How does a small helical protein hold a surface that is greasy in some places and charged in others? This site, on a putative gamma-glutamylcyclotransferase from Brassicaceae, presented aromatic and aliphatic side chains on helices, alongside loops bearing charges and prolines. A partner had to cover nonpolar surface without stranding polar groups away from water.

The target sequence: MTSSDHSPSHNVFVYGSFQEPAIVGLILECTPVIVSAQLHGFHRYRLKGRLHPCIAPSETGVINGKVLTGLTDSQLQNLDMIEGAEYERKTVEVVLTDTSQKMQVEAFIWANKDDPDMYGEWDFEEWKRLHMEKFIEASKKFIEWKKNPDGRGREEFEKFVQEDPPVA

The starting binder, a 79-residue minibinder with two helices: SRRATRRELRRELDGIAAEFLRLQDAYADFEDEKRRLRRASRGGLSRRERRRLRREGRELKEAFDRVFLKFLRWMRISV

Backbone model:
């Protein structure tokens, strides 16, 4: 698979749930080439009351993550919408773990570097064990509801909305 | 506090839900309009009518997709 050589394409370093190919496929409706990479000079924090991570500058930090390669403008805009205004998208340099080559990519960095809600270290394996299945299930359900908006799943949607959100 | 976070997340989810339900109503209205126009059109819809309906259908789909993205943002916080 390739984007057109004449179309802009984007490479994005991901360090949270989008490291999982199944989630990328559901969300972006594509299977990009995904390569392992390290980002130096940043730390991956937990956020109070949230299940997702953020990153911010840290002199000795190293983050293992992935690069989603060859994304379209529309796919990048969708990521912007999912990440929201709490992140700033910036160009960073990563090192590809398989080749040791350096690469300039986009990454979503927490906008408030002094946020007191940032703490500890976010753990991808923990998140996968505890939360990934529910995330995927809920995503698939919403996709069903939006594809069949004639109200067949309306009671299911209303019941889902009544559930209390988990809080980390 | 944990209570404050739950209230904020509930409020956001209620907003997403309200938007999704409004889109479901808009979709039902759109489907009703399509049926009405087809019944009123003795030889079928004109090219202009078909183009308009396709545009409106596309706009609804895009709106549903945007609500889905908001839901995903909410869900990764809370699920």
């Amino acid at each position: 698979m390739t984007s057109s050589d004449h179309s802009p394409s984007h490479n994005v370093f991901v360090y949270g749930s989008f490291q999982e190919p199944a989630i990328v496929g559901l969300i972006l409706e594509c299977t990009p080439v995904i390569v392992s990479a390290q980002l130096h000079g940043f730390h991956r924090y937990r956020l109070k009351g949230r299940l997702h991570p953020c990153i911010a500058p840290s002199e000795t930090g190293v983050i293992n993550g992935k690069v989603l390669t060859g994304l379209t403008d529309s796919q990048l805009q969708n990521l912007d919408m999912i990440e929201g205004a709490e992140y700033e998208r910036k160009t960073v340099e990563v090192v590809l773990t398989d080749t040791s080559q350096k690469m300039q990519v986009e990454a979503f960095i927490w906008a408030n570097k002094d946020d007191p809600d940032m703490y500890g270290e976010w753990d991808f394996e923990e998140w996968k064990r505890l939360h990934m299945e529910k995330f995927i299930e809920a995503s698939k359900k919403f996709i069903e509801w939006k594809k069949n908006p004639d109200g067949r799943g309306r009671e299911e949607f209303e019941k889902f909305v009544q559930e209390d959100p988990p809080v980390a | 506090s944990r209570r404050a976070t739950r209230r904020e997340l509930r409020r956001e989810l209620d907003g997403i839900a309200a938007e999704f339900l409004r889109l479901q109503d808009a979709y039902a209205d759109f489907e009703d309009e399509k049926r009405r126009l087809r019944r009123a059109s003795r030889g079928g819809l004109s090219r202009r009518e078909r183009r308009r309906l396709r545009r409106e259908g596309r706009e609804l789909k895009e709106a549903f997709d945007r609500v889905f993205l908001k839901f995903l943002r909410w869900m990764r916080i809370s699920v």

All structures, and all verdicts on whether binding rose, fell or held, came from computation rather than measurement. Each design carried several swaps in the binder and was compared with the template, the best sequence up to that point.

## Design 1: positions 25, 27 and 65

With Asp25 to Ser, Tyr27 to Leu and Asp65 to Gln, computed binding went down sharply. The aspartates had formed salt bridges with the target's Arg154 and Lys146, and the tyrosine had rested on its Pro149 and Asp150. Ser25 and Leu27 found no steady partner, while Gln65 met target Glu29 instead. Losing the charge pairs probably contributed.

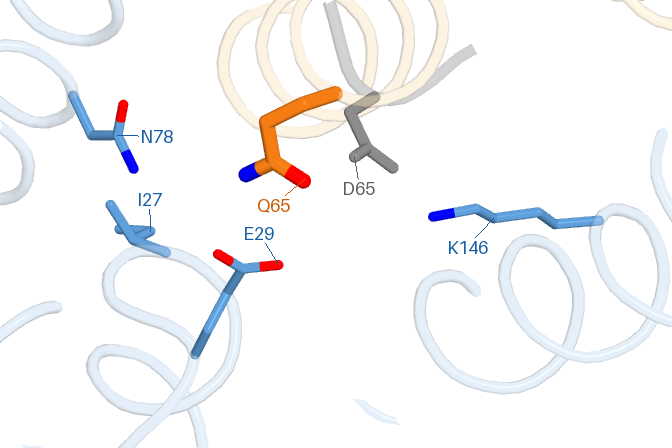
Asp65 to Gln near target Glu29 and Lys146, with the old side chain gray, the new one orange and target residues blue. Here and below, any dashes link polar atoms that lie close in one sampled model; the description keeps to bonds found in a majority of the models.

## Design 2: positions 17, 27 and 65

Ala17 to Tyr, Tyr27 to Arg and Asp65 to Glu greatly decreased predicted affinity. No reliable complex emerged, so the new contacts were unknown. Glutamate preserved the charge at 65, but Ala17 had sat against the target's Phe157 and Val161, where a ring may not have fitted.

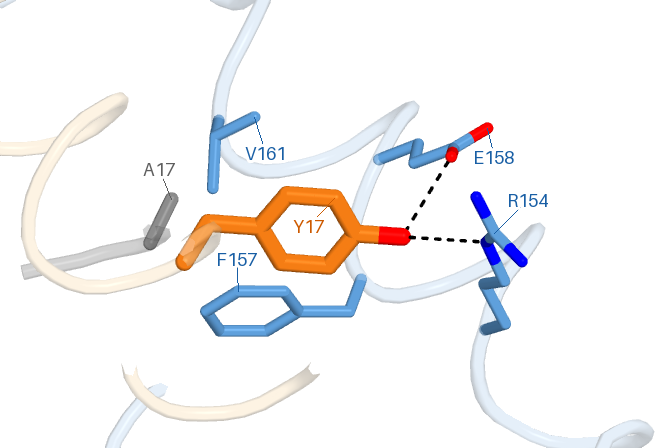
Ala17 to Tyr beside target Phe157 and Val161.

## Design 3: positions 21 and 77

Leu21 to Gln with Ile77 to Leu was predicted to be very harmful, and the binder's placement became uncertain. Leu21 had lain against the target's Arg154 and Phe157, a nonpolar contact that an amide might serve poorly. Ile77 had touched target Arg50 and made a backbone hydrogen bond with Leu51.

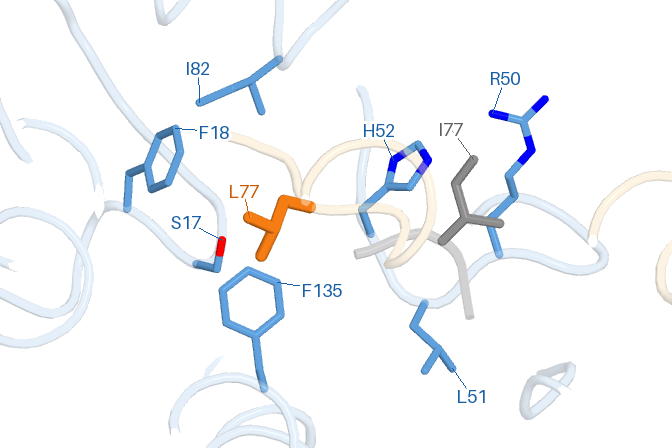
Ile77 to Leu, overlaid on the earlier pose, near target Arg50 and Leu51.

## Design 4: positions 27 and 77

After Tyr27 to Met and Ile77 to Gln, predicted binding was reduced. Methionine kept the contact with target Pro149 but lost Asp150. Glutamine merely grazed the target loop from Gly49 to His52, and the backbone bond disappeared, suggesting that a side chain can influence how its backbone meets a partner.

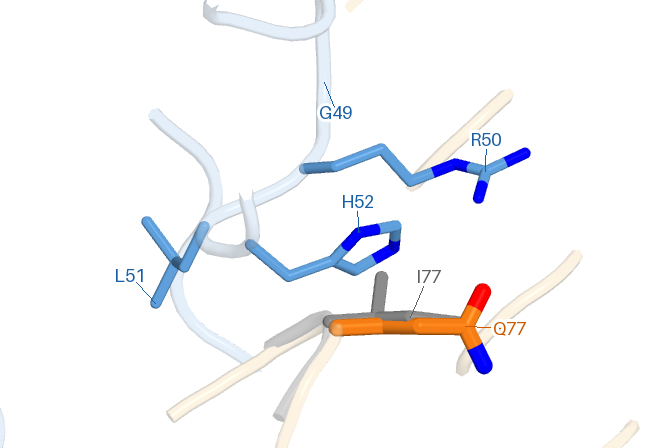
Ile77 to Gln beside target Gly49, Arg50, Leu51 and His52.

## Design 5: positions 9 and 10

The design with Leu9 to Asp and Arg10 to Gly was predicted to bind more weakly. Leu9 had covered the target's Pro165, and Arg10 had hydrogen-bonded to the target backbone from Val161 to Glu163. Neither replacement held a contact, and the binder shifted. Arginine suits the exposed carbonyls at a helix end, which glycine has no side chain to reach.

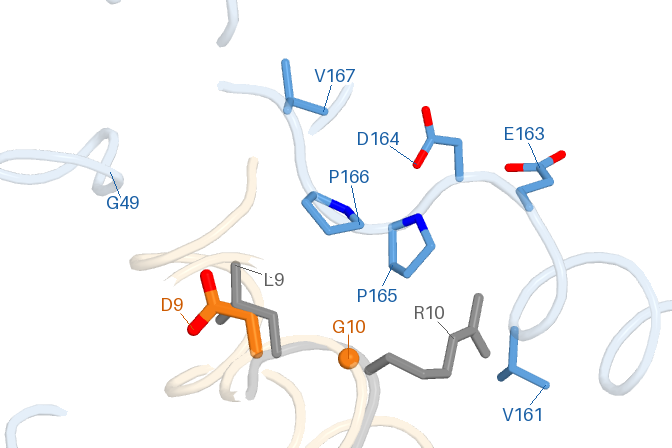
Leu9 to Asp and Arg10 to Gly near target Val161, Glu163 and Pro165.

## Design 6: positions 10 and 73

Computed binding went far down with Arg10 to Asp and Arg73 to Thr, leaving no trustworthy pose. Both arginines had bonded to target backbone, Arg73 at Met81. The shorter replacements presumably could not do so, and Asp10 may also have been repelled by the target's Glu163 and Asp164.

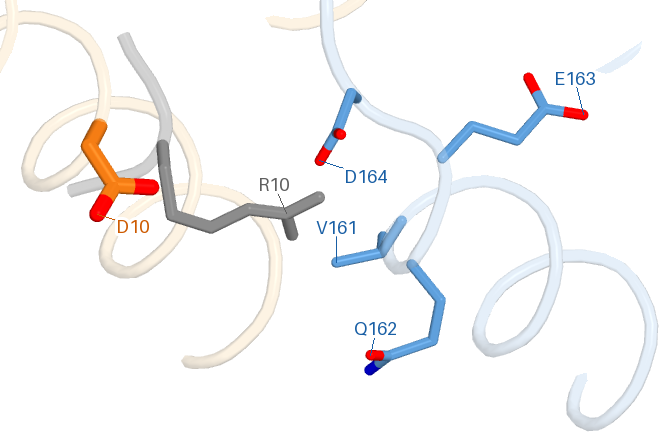
Arg10 to Asp, overlaid on the earlier pose, near target Val161, Gln162, Glu163 and Asp164.

## Design 7: positions 9 and 75

With Leu9 to Lys and Met75 to Leu, predicted affinity increased. Position 9 traded its contact with target Pro165 for a hydrogen bond to the backbone of Gly49. Leu75 stayed on the target's Phe135 and Ala138 but gave up Ser139; being less flexible than methionine, it may have cost less to hold still. Either swap could have supplied the gain, and both entered the template.

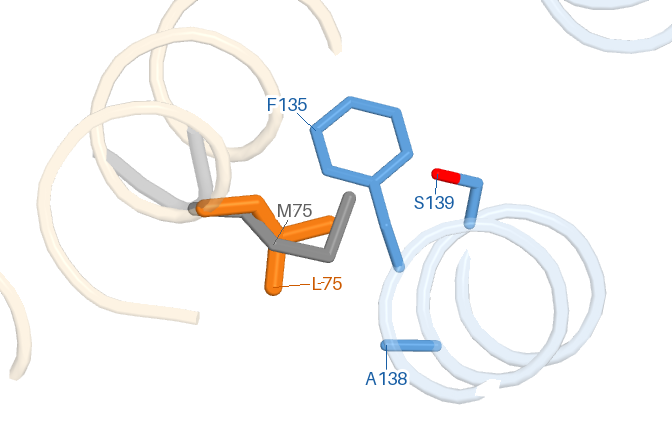
Met75 to Leu against target Phe135, Ala138 and Ser139.

## Design 8: positions 2, 9 and 27

Arg2 to Val, Lys9 to Val and Tyr27 to Met left predicted binding much reduced. Position 2 had no steady partner before or after, and Met27 still touched target Pro149. Valine could not replace the lysine's bond to target Gly49, and binder Ile77 lost its backbone bond to target Leu51, so the hold on that loop apparently loosened.

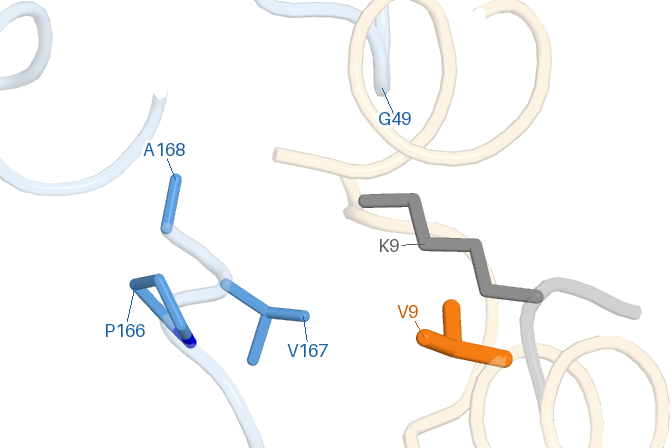
Lys9 to Val near target Gly49, Pro166 and Val167.

## Design 9: positions 9, 17 and 69

Predicted affinity decreased steeply with Lys9 to Ile, Ala17 to Asp and Leu69 to Tyr, and no dependable arrangement was found. Isoleucine lacked the amine that had reached target Gly49, and aspartate put charge where alanine had met nonpolar surface. Tyrosine may have crowded the leucine's place against the target's Asn78, Met81 and Ile82.

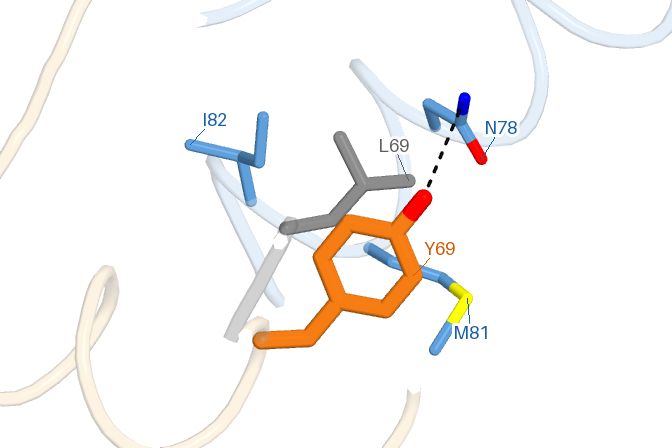
Leu69 to Tyr beside target Asn78, Met81 and Ile82.

## Design 10: positions 2, 21 and 68

Arg2 to Lys, Leu21 to Asp and Phe68 to Gln were together predicted to be very harmful, with the pose unresolved. Phe68 had nestled against the target's Phe142, Ile143 and Lys146, which glutamine would probably cover poorly. Leu21 had touched target Arg154 and Glu158, and an aspartate there risked repelling the latter.

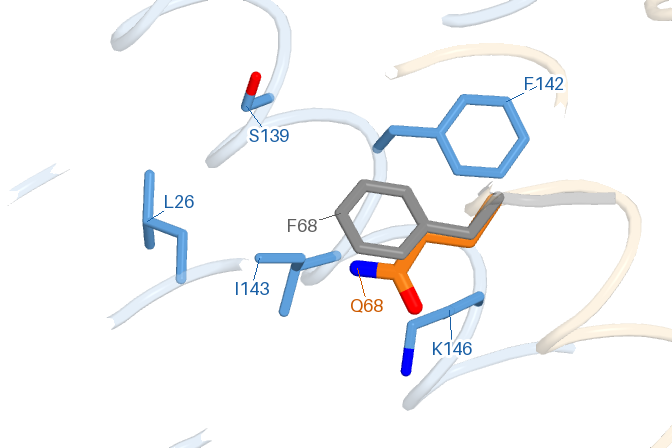
Phe68 to Gln, overlaid on the earlier pose, near target Phe142, Ile143 and Lys146.

## Design 11: positions 14, 64 and 76

With Asp14 to Asn, Phe64 to Lys and Arg76 to Gln, computed binding went down. Position 14 remained marginal, while Lys64 bonded to the backbone of target Lys146 but abandoned Pro149. Gln76 bonded to the backbone of target Leu51 but forfeited the salt bridge with Glu83. The binder moved, and its new hydrogen bonds evidently did not repay the losses.

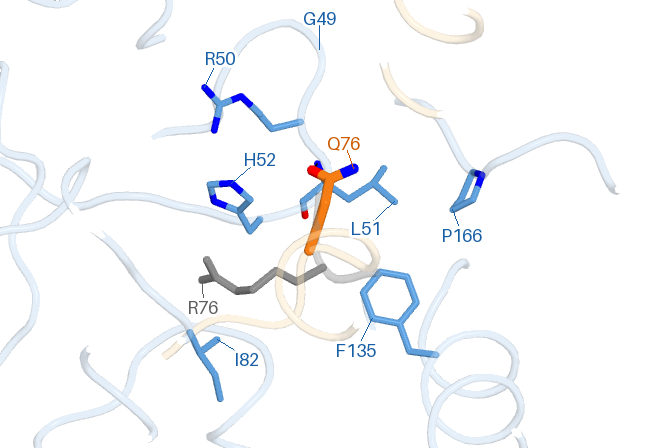
Arg76 to Gln near target Arg50, Leu51 and His52.

## Design 12: positions 3 and 75

The pairing of Arg3 to Glu and Leu75 to Asn was predicted to bind more weakly. Position 3 made no lasting contact either way. Asn75 retained target Phe135 but lost Ala138, and the binder shifted, breaking its Arg76 bridge to target Glu83. A polar amide seemed ill suited to this greasy patch.

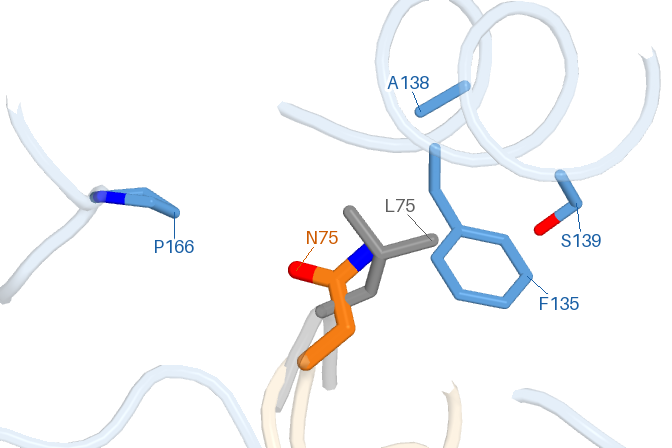
Leu75 to Asn near target Phe135 and Ala138.

## Design 13: positions 25 and 65

Asp25 to Lys with Asp65 to Tyr greatly reduced predicted binding, and the complex could not be modelled with confidence. Both acids that had paired with the target's Arg154 and Lys146 were gone, and Lys25 probably faced a like charge. This echoed the first design, without separating the two bridges.

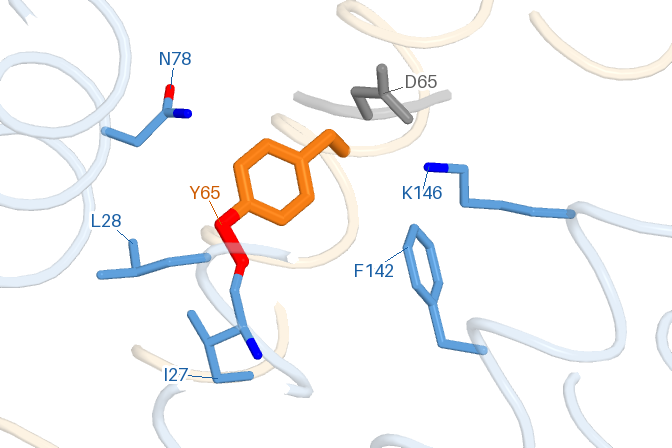
Asp65 to Tyr near target Asn78, Phe142 and Lys146.

## Design 14: positions 2, 75 and 78

Following Arg2 to Tyr, Leu75 to Phe and Ser78 to Asn, computed binding went down heavily. Tyr2 gained target Arg50, Phe75 added target Phe160 to the leucine's partners, and position 78 stayed peripheral. These contacts did not explain the drop, although binder Phe71 lost target Ala138, hinting at crowding by the new ring.

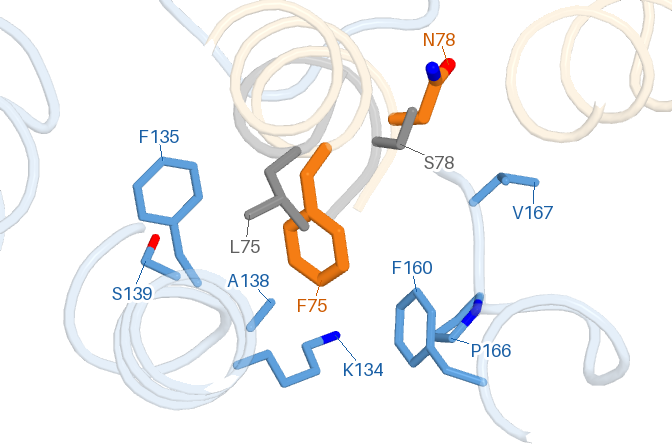
Leu75 to Phe and Ser78 to Asn near target Phe135, Ala138, Phe160 and Pro166.

## Design 15: positions 21 and 72

Leu21 to Ile and Leu72 to Asn decreased predicted affinity. Isoleucine only brushed the target's Arg154 and Glu158, where leucine had sat firmly. Asn72 kept target Ile27 and gained a hydrogen bond to Ser139, but lost Ile82 and Phe135. That bond was probably a poor exchange for nonpolar burial.

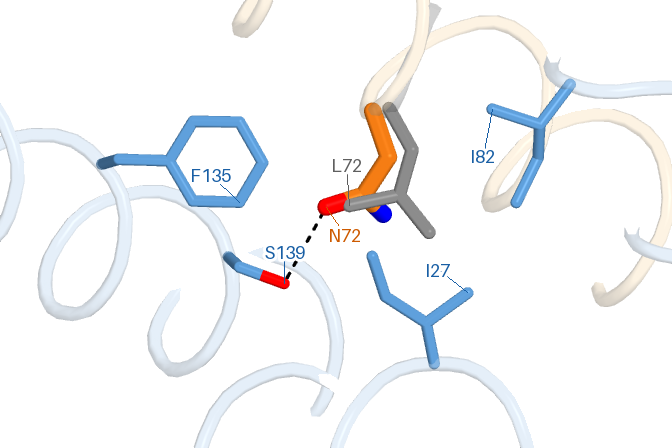
Leu72 to Asn among target Ile27, Ile82, Phe135 and Ser139.

## Design 16: positions 4 and 17

The design carrying Ala4 to Thr and Ala17 to Trp was predicted to bind far more weakly, and had no convincing pose. Ala4 had scarcely reached the target, making the bulky tryptophan the likelier cause. Tyrosine, aspartate and tryptophan had all accompanied large predicted losses, suggesting a tight nonpolar space against target Phe157 and Val161.

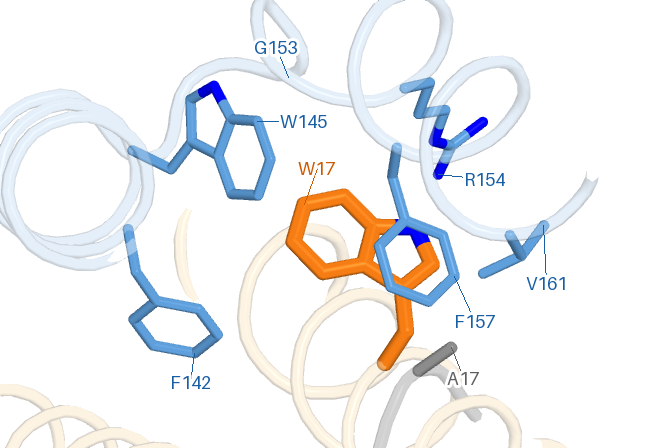
Ala17 to Trp beside target Phe157 and Val161.

## Design 17: positions 3, 4 and 72

With Arg3 to Ala, Ala4 to Pro and Leu72 to Val, predicted binding was improved. Val72 released target Ile27 but, unlike asparagine, kept Ile82 and Phe135. Previously unengaged, position 3 now lay on target Gly49 and Arg50, and the backbone of binder Ser1 and Arg2 bonded to the target's Arg50, Asp115 and Asp117. Pro4 had no steady partner but may have stiffened this tail. The gain came despite Lys9 losing its bond to target Gly49, and all three swaps were kept.

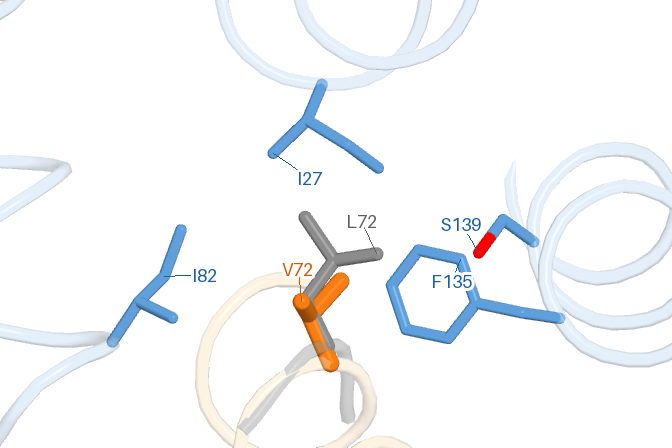
Leu72 to Val among target Ile27, Ile82 and Phe135.

## What the predictions favored

Design 17 was the best overall, predicted to bind far more tightly than the start through a confidently modelled interface. It combined Arg3 to Ala, Ala4 to Pro, Leu9 to Lys, Leu72 to Val and Met75 to Leu.

Its sequence: SRAPTRREKRRELDGIAAEFLRLQDAYADFEDEKRRLRRASRGGLSRRERRRLRREGRELKEAFDRVFLKFVRWLRISV

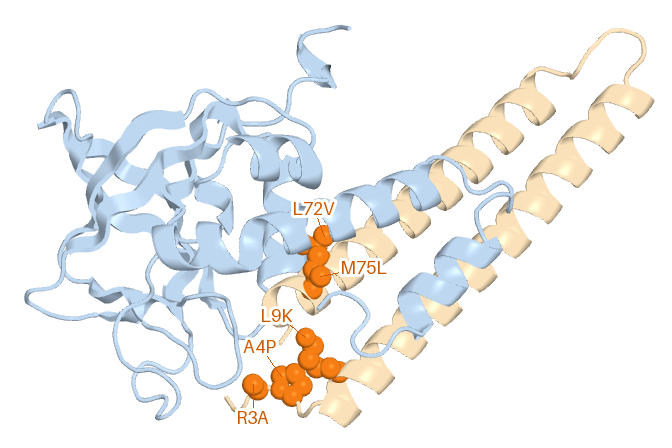
The final complex, with the target pale blue, the binder pale orange and side chains that differ from the start as orange spheres.

Because swaps never came singly, these preferences remained inferences. The predictions favored a nonpolar center, with binder Phe20, Phe68 and Phe71 around target Phe142, and aliphatic residues at binder positions 69, 72 and 75 covering target Ile82 and Phe135. They favored a small alanine at binder position 17, with Leu21, Tyr27, Phe64 and Ile77 retained.

Around that center, they favored binder Asp25 and Asp65 opposite target Arg154 and Lys146, binder Arg76 opposite target Glu83, and binder Arg10 and Arg73 reaching target backbone. Lysine at binder position 9 and an N-terminal tail lying against target Arg50 also accompanied predicted gains. The changes to avoid were bulk at binder positions 17 and 75, polar groups on the nonpolar patches, and the removal or reversal of paired charges.